Client: My target is a SPOR domain-containing protein from Azospirillum sp. TSO22-1, possibly just one domain of it: MPQPPAAEPAAKAEPAAGGVQAQIGTYVSDARAAAEWERLKKRLSPVLDSYDPLYVPQTRSTDGRTLWLVRVGSFASRDEATRFCDEVKAKGHPDCKPILRP

My starting antibody Fv, numbered sequentially along each chain, is: VH: QVHLVQSGAEVKEPGSSVTVSCKASGGSKDDLVISWVRQAPGQGLEWMGGIIEYFRTTTSAQRFQGRVTFTADESTTTVYMDLSSLRSDDTAVYYCARAEGSFDINTPRFTFSFLRSWGQGTLVTVSS VL: EIVMTQSPATLSLSSGERATLSCRASRSIYIGLAWYQQKPGQAPRLLIYDAFIRATGFSARFAGSGSGTEFTLTISSLQSEDSAIYYCQQALPGTPPTFGQGTKVEIK

In silico complex, binder last:
């Protein structure tokens, strides 16, 4: 199986610094994703204050429609991304998962 | 801002089905997320379920599972609620409302957060 | 699953008085609470979301507060047009929405 081409290894244990992200939302449009980012910054304050959002388009294989992922971070490890998601969930936002290969 | 207009009142026999339509207009968007809430006469509000119009992703409250269905017609920006096997205690005003907040559009546990815009309501009376 | 309990069932006050409405959740919903105003023969209207953010079109006389399991809606100087039933709703993402049974506010 090919590994992602990067300085960062596949995320099985603490990978090399950088490259790990967290995904905090999936939306029907980039406009909704951006609006929700601004609302979530306030709702989850201060957890998101030091991050910039990444809006990632992805085509669904089932119907060819585009969805918009909201991701944050360049976390040094899976554990760091997991701790971030734990904070997000503790503030009542359950949609958070580490992304080891963006 | 979105405006929601619902179909007119209906009188139904027990055991029959009803379809209530909810048409979006005005500041409508391609990402309508519609909840359905009902209110029996003199009673409180009860969430029934909803639909993400773009993806046709639906969820139903557990007590309506098996007899409520949500559908959409993208070309007319209209969503529909179908409720079957009607009983006299289904007599209520049925509302559609646009949900706001965060979503998980990939799973049936999609959540419908707070409800910013509401339709005018549709009275469905099931005769006894 | 999350039970919302409102009190009192009815609040009967004179014009100009301060109205205080309570809403309790059966488990923590953080700030995931909305308030709705419903007048007779009308649809509910969003009043407060995220526990304390007032929706467009409502006077600053309306204020929401609380977090976790205990929430309050305050109307600082009750006006005749505030006669309505007020519902709280848990709006915690990932759970089915549930409503309180309502508090009727009426002017003596």
């Amino acid at each position: 199986m090919p590994q992602p081409p990067a300085a960062e290894p596949a995320a099985k244990a603490e990978p090399a610094a950088g490259g790990v992200q967290a995904q905090i939302g999936t939306y029907v449009s980039d406009a909704r994703a951006a609006a929700e980012w601004e609302r979530l910054k306030k709702r989850l304050s201060p957890v998101l204050d030091s991050y910039d959002p990444l809006y990632v388009p992805q085509t669904r294989s089932t119907d060819g429609r585009t969805l918009w992922l909201v991701r944050v971070g360049s976390f040094a490890s899976r554990d760091e991304a997991t701790r971030f998601c734990d904070e997000v969930k503790a503030k009542g936002h359950p949609d958070c998962k580490p992304i080891l290969r963006p | 801002q979105v405006h929601l207009v619902q179909s007119g009142a209906e009188v139904k026999e027990p055991g029959s089905s009803v379809t209530v339509s909810c048409k979006a207009s005005g500041g409508s968007k391609d990402d309508l997320v519609i909840s359905w809430v009902r209110q029996a006469p003199g009673q409180g509000l009860e969430w029934m379920g909803g639909i993400i119009e773009y993806f046709r992703t639906t969820t139903s409250a557990q007590r309506f599972q098996g007899r409520v269905t949500f559908t959409a017609d993208e070309s007319t920006t209209t969503v529909y609620m179908d409720l079957s096997s009607l009983r006299s205690d289904d007599t209520a005003v049925y509302y559609c409302a646009r949900a706001e907040g965060s979503f998980d559009i990939n799973t049936p546990r999609f959540t419908f957060s707070f409800l910013r815009s509401w339709g005018q309501g549709t009275l469905v009376t099931v005769s006894s | 699953e999350i039970v919302m309990t409102q009190s009192p069932a009815t609040l009967s006050l004179s014009s100009g008085e301060r109205a205080t409405l309570s809403c309790r959740a059966s488990r923590s919903i953080y700030i995931g609470l909305a308030w709705y105003q419903q007048k007779p023969g009308q649809a509910p209207r969003l009043l407060i979301y995220d526990a304390f953010i007032r929706a467009t079109g409502f006077s600053a006389r309306f204020a929401g507060s609380g977090s976790g399991t205990e929430f309050t809606l305050t109307i600082s100087s009750l006006q005749s047009e505030d006669s309505a039933i007020y519902y709280c709703q848990q709006a915690l993402p990932g759970t089915p929405p549930t409503f309180g049974q309502g508090t009727k506010v009426e002017i003596k």

How does it sit?

Consultant: The structures and binding effects here are plausible, but they are computed, not measured. VH F55 and I105 lie against a target strand at L67, while VH D31 and E74 form salt bridges with target R32 and R65. VL I31 and D50 meet the target's helical R43 and R39, and VL Y30 and P93 rest near target G92 and P94.

Client: Is binding lower or higher after VL I31→L?

Consultant: Higher, by prediction. Both side chains in this CDR-L1 position pack against target R43, so the local contacts don't explain the gain. Elsewhere, VH V33 and A99 reach target R32 and VH F103 makes a backbone hydrogen bond with target T26, though the VH E74 salt bridge goes. Leucine may let the Fv settle differently. This mutant becomes the current lead.

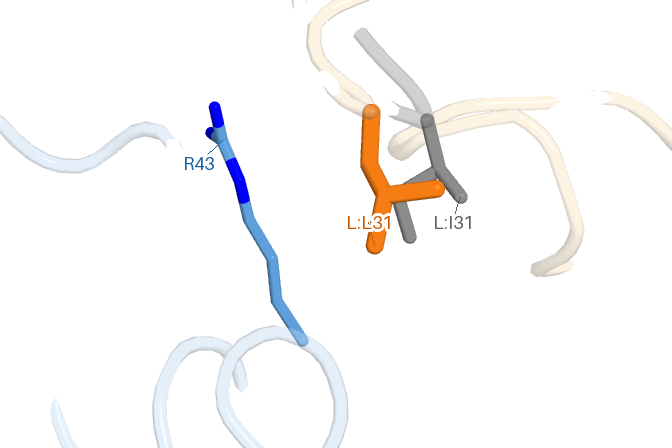
VL I31→L beside target R43, with the old side chain gray, the new one orange and target residues blue. Throughout, dashed lines are the polar contacts of just the one model drawn; only those that persist from model to model count as bonds in the text.

Client: Is binding enhanced by VH V33→R?

Consultant: No, it is predicted to be diminished. This CDR-H1 valine packs against target V28 and R32, whereas arginine finds no lasting contact. The pose shifts, and VH D31 loses R32 as VH S28 and D30 pick it up. A long, positive side chain probably fits poorly beside a target arginine.

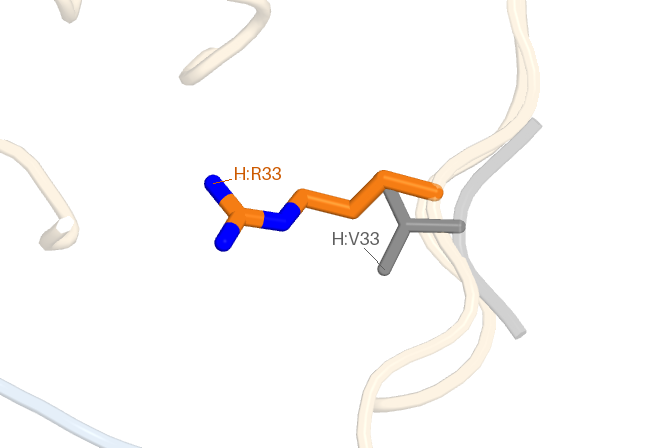
VH V33→R, with the old binder laid onto the new pose and no target residue near enough to draw.

Client: Can VH F55→S be regarded as beneficial?

Consultant: No, it is predicted to be highly detrimental. The CDR-H2 phenylalanine lies against target V28, R60, R65, T66 and L67, and with serine no reliable pose emerges. A small polar group presumably cannot cover that broad surface.

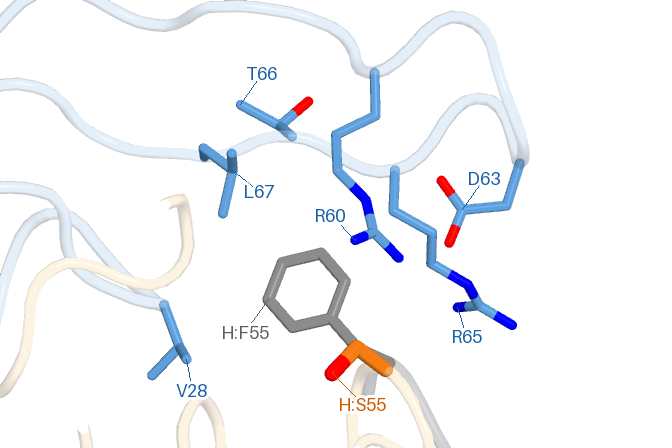
VH F55→S laid onto the earlier pose, with target V28, R60, R65, T66 and L67.

Client: True or false: relative to the current lead, VH D30→L/D31→Y would favor binding.

Consultant: False; it is expected to disfavor binding strongly. In CDR-H1, D30 only grazes target V28 and S29, but D31 holds target R32 through packing, a salt bridge and a backbone hydrogen bond. The mutant has no dependable pose. Losing that charge pairing is a likely cause, though the substitutions cannot be judged separately.

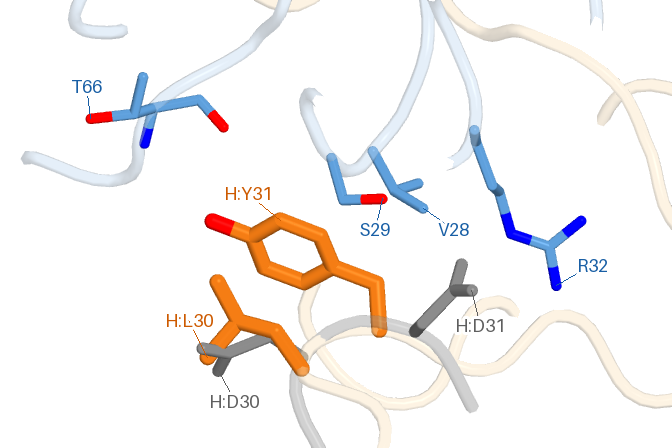
VH D30→L/D31→Y laid onto the earlier pose, with target V28, S29 and R32.

Client: Does VL G32→L/D50→K lower or raise binding?

Consultant: It lowers predicted binding sharply. G32 in CDR-L1 just brushes target R43, while D50 in CDR-L2 packs and forms salt bridges with target R39 and R43. The mutant's placement is uncertain. Lysine could repel those arginines and leucine could crowd the site, but this pair can't tell us which matters.

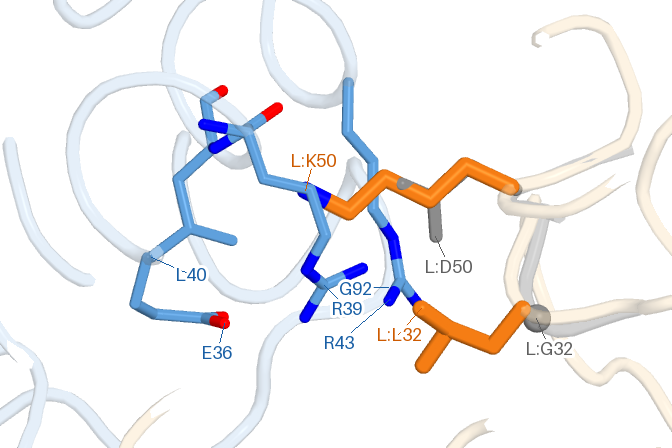
VL G32→L/D50→K laid onto the earlier pose, with target E36, R39 and R43.

Client: Does VL D50→G enhance binding?

Consultant: No, predicted binding is greatly diminished, and no convincing pose remains. Glycine adds neither bulk nor positive charge, so removing the aspartate that pairs with target R39 and R43 appears damaging enough by itself.

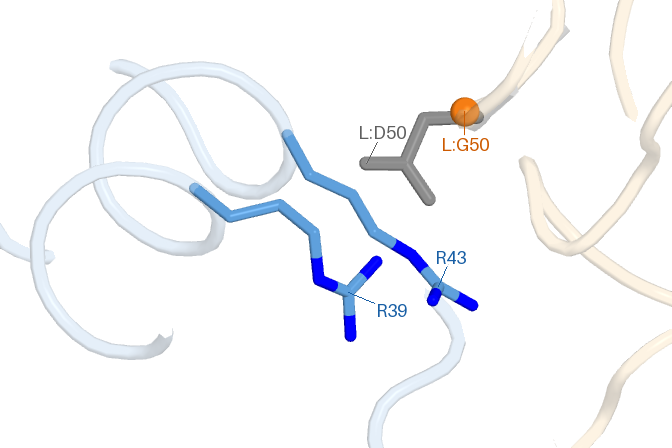
VL D50→G laid onto the earlier pose, with target R39 and R43.

Client: Would VL D50→W count as beneficial?

Consultant: No, it is modelled as severely detrimental, again without a trustworthy pose. Tryptophan can stack against arginine but cannot replace the salt bridges to target R39 and R43. Small, large and positive replacements all fare badly, suggesting that the negative charge matters.

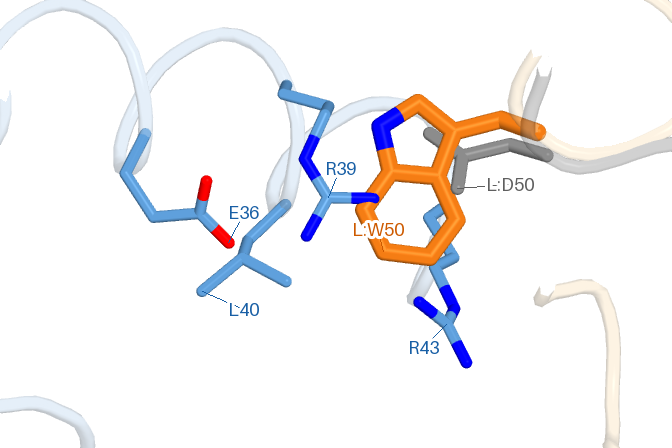
VL D50→W laid onto the earlier pose, with target R39, L40 and R43.

Client: True or false: VH I105→L/VL A91→F would favor binding.

Consultant: True, and by a large predicted margin. In CDR-H3, leucine keeps isoleucine's packing on target Q23, D95, C96 and K97 and its backbone hydrogen bond to K97, and also reaches target G25. VH N106 gains a hydrogen bond to K97. In CDR-L3, alanine has no steady contact, while phenylalanine lightly touches target R39 and R43. A snugger fit at either site could contribute, so neither gets sole credit. Both carry forward into the current lead.

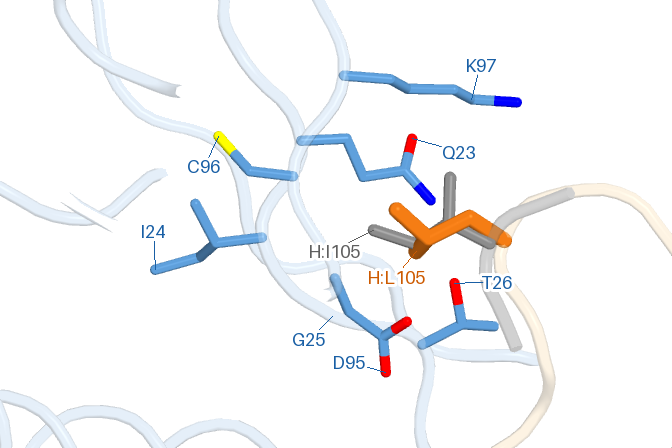
VH I105→L with target Q23, G25, D95, C96 and K97.

Client: Is binding lower or higher with VH F103→L?

Consultant: Much lower, as computed. The CDR-H3 ring packs on target T26, Y27, V28 and L67. Leucine keeps the backbone hydrogen bond to T26 but packs only on V28, and VH L105 loses target G25 and C96. The ring's breadth seems to matter, perhaps also by steadying its loop.

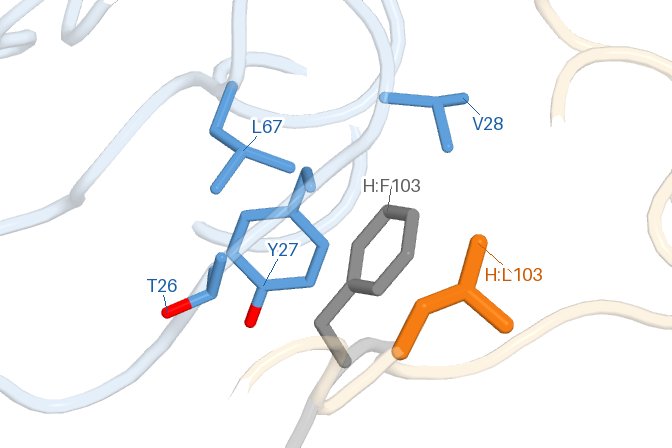
VH F103→L with target T26, Y27, V28 and L67.

Client: Is binding enhanced in the VH R109→I/S113→T mutant?

Consultant: No, it is predicted to fall steeply. Neither CDR-H3 position touches the target steadily before or after, so direct contacts offer no explanation. However, VH V33, F103 and L105 lose target V28, Y27 and Q23, respectively. One or both substitutions may reshape the loop.

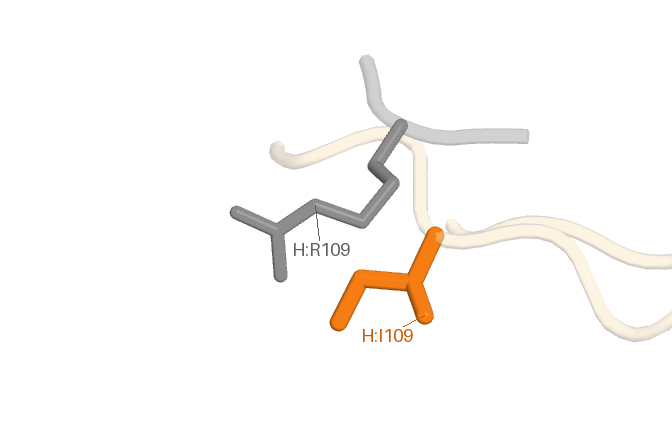
VH R109→I, with no target residue near enough to draw.

Client: Can VH E100→L/F110→L be considered beneficial?

Consultant: No, the prediction is strongly detrimental. In CDR-H3, E100 forms a salt bridge with target R32 but sits near the like-charged target E36; leucine packs on both instead. Position 110 loses its contact with target V28, and VH D31 and V33 loosen their hold on R32 and V28. Any relief from repulsion seems outweighed, though the blame cannot be divided.

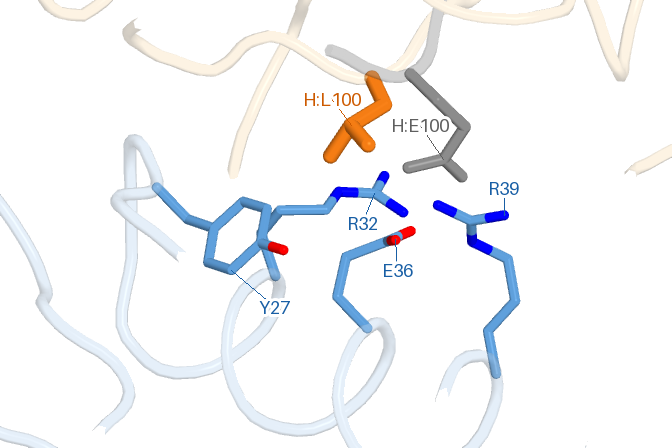
VH E100→L with target Y27, R32, E36 and R39.

Client: True or false: VH D104→N/VL Y30→F would favor binding.

Consultant: False; it is expected to disfavor binding. In CDR-H3, asparagine replaces a like-charge encounter with target D95 by a hydrogen bond and packing. In CDR-L1, phenylalanine keeps target G92 and adds K91. Both look attractive, and VH E74 regains its salt bridge, so the local contacts don't explain the decline. It may reflect packing lost elsewhere, between VH D31, V33 and F55 and target R32, V28 and T66, respectively.

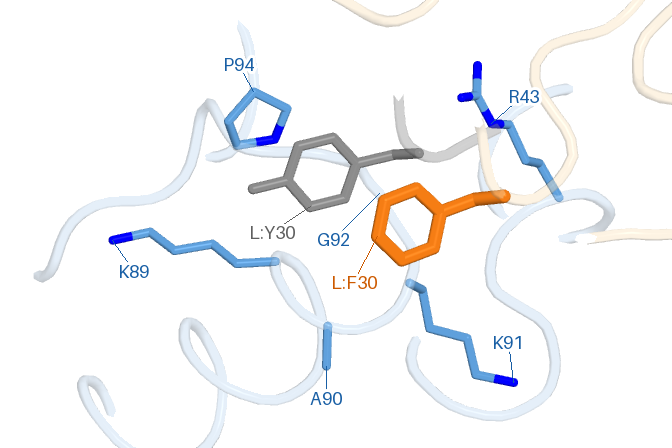
VL Y30→F with target K91, G92 and P94.

Client: Does binding go down or up after VL G32→A/F52→D?

Consultant: Far down, in the prediction. Alanine loses glycine's glancing contact with target R43, and CDR-L2 position 52 trades packing on R43 for a salt bridge. VL L31 gains target G92, but VL I53 loses target K42, VH V33 loses V28, and VH Y54 loses its hydrogen bond to the T66 backbone. An exposed salt bridge may be a poor exchange for the ring, or the added methyl may disturb CDR-L1.

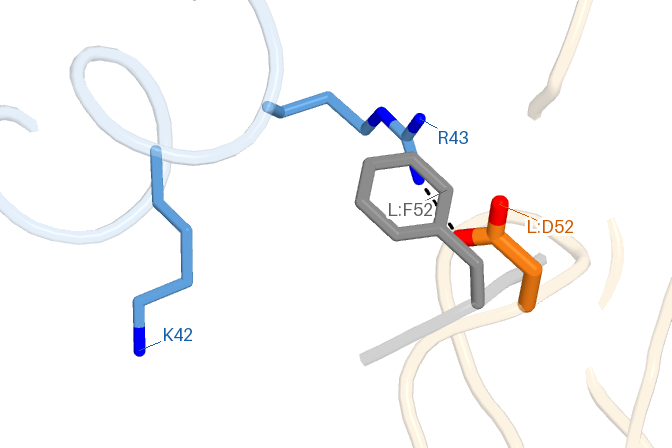
VL F52→D with target K42 and R43.

Client: Is binding enhanced by VH R116→Y?

Consultant: No, modelled binding is heavily diminished, with no credible pose. This CDR-H3 arginine only skims target R39, too little contact to explain the result. It may instead help support the loop.

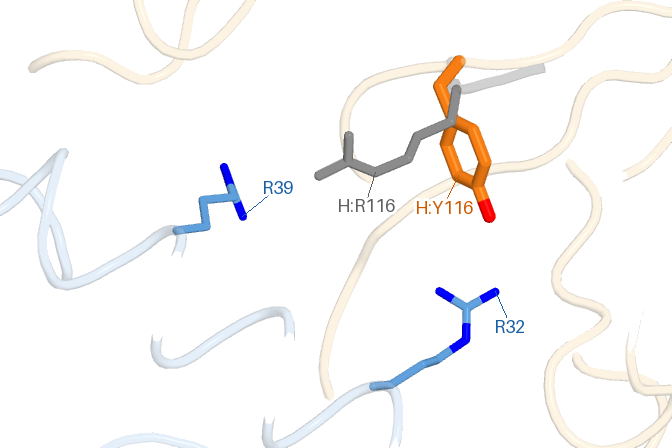
VH R116→Y laid onto the earlier pose, with target R32 and R39.

Client: Can VL Y30→F alone be regarded as beneficial?

Consultant: No, it is predicted to be inconsequential, and the current lead stands. Phenylalanine again keeps target G92 and adds K91, so the hydroxyl seems dispensable. That points to VH D104→N, alone or in combination, as the source of the earlier pair's decline.

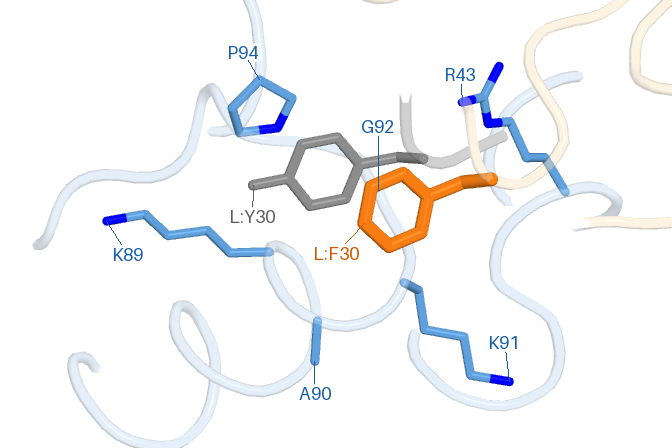
VL Y30→F with target K91, G92 and P94.

Client: Which design is best overall?

Consultant: The one carrying VH I105→L/VL I31→L/VL A91→F, which has a confidently modelled interface and far better predicted binding than the start: VH: QVHLVQSGAEVKEPGSSVTVSCKASGGSKDDLVISWVRQAPGQGLEWMGGIIEYFRTTTSAQRFQGRVTFTADESTTTVYMDLSSLRSDDTAVYYCARAEGSFDLNTPRFTFSFLRSWGQGTLVTVSS VL: EIVMTQSPATLSLSSGERATLSCRASRSIYLGLAWYQQKPGQAPRLLIYDAFIRATGFSARFAGSGSGTEFTLTISSLQSEDSAIYYCQQFLPGTPPTFGQGTKVEIK

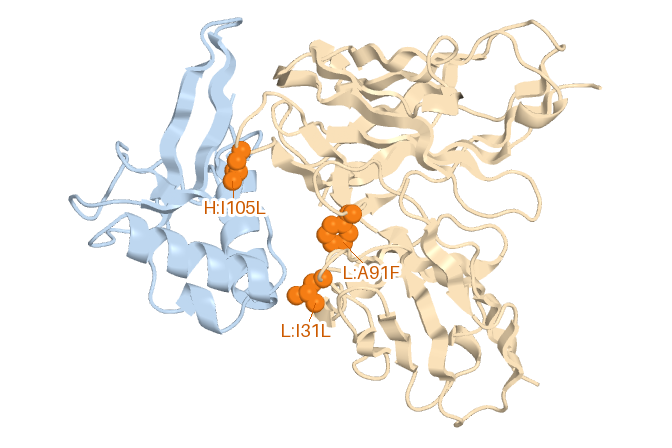
The whole final complex, with the target pale blue, the binder pale orange and side chains that differ from the start as orange spheres.

Client: So what does this target want from a binder?

Consultant: The predictions favor aromatic rings at VH F55 and F103 against the target surface around V28 and L67, with a compact hydrophobic residue at VH V33. They favor acids facing the helical arginines: most clearly VL D50 at target R39 and R43, and probably VH D31 and E100 at target R32. Leucine at VL 31 is preferred to isoleucine, VH L105 and VL F91 are supported as a pair, and VL 30 accepts tyrosine or phenylalanine.

They argue against shrinking the VH rings, removing those acids or placing arginine at VH 33. Keeping VL G32 and F52 looks safer, as does keeping VH D104 despite its acidic neighbor on the target. They also discourage treating CDR-H3 residues with little or no target contact, such as VH R109, S113 and R116, as free to change.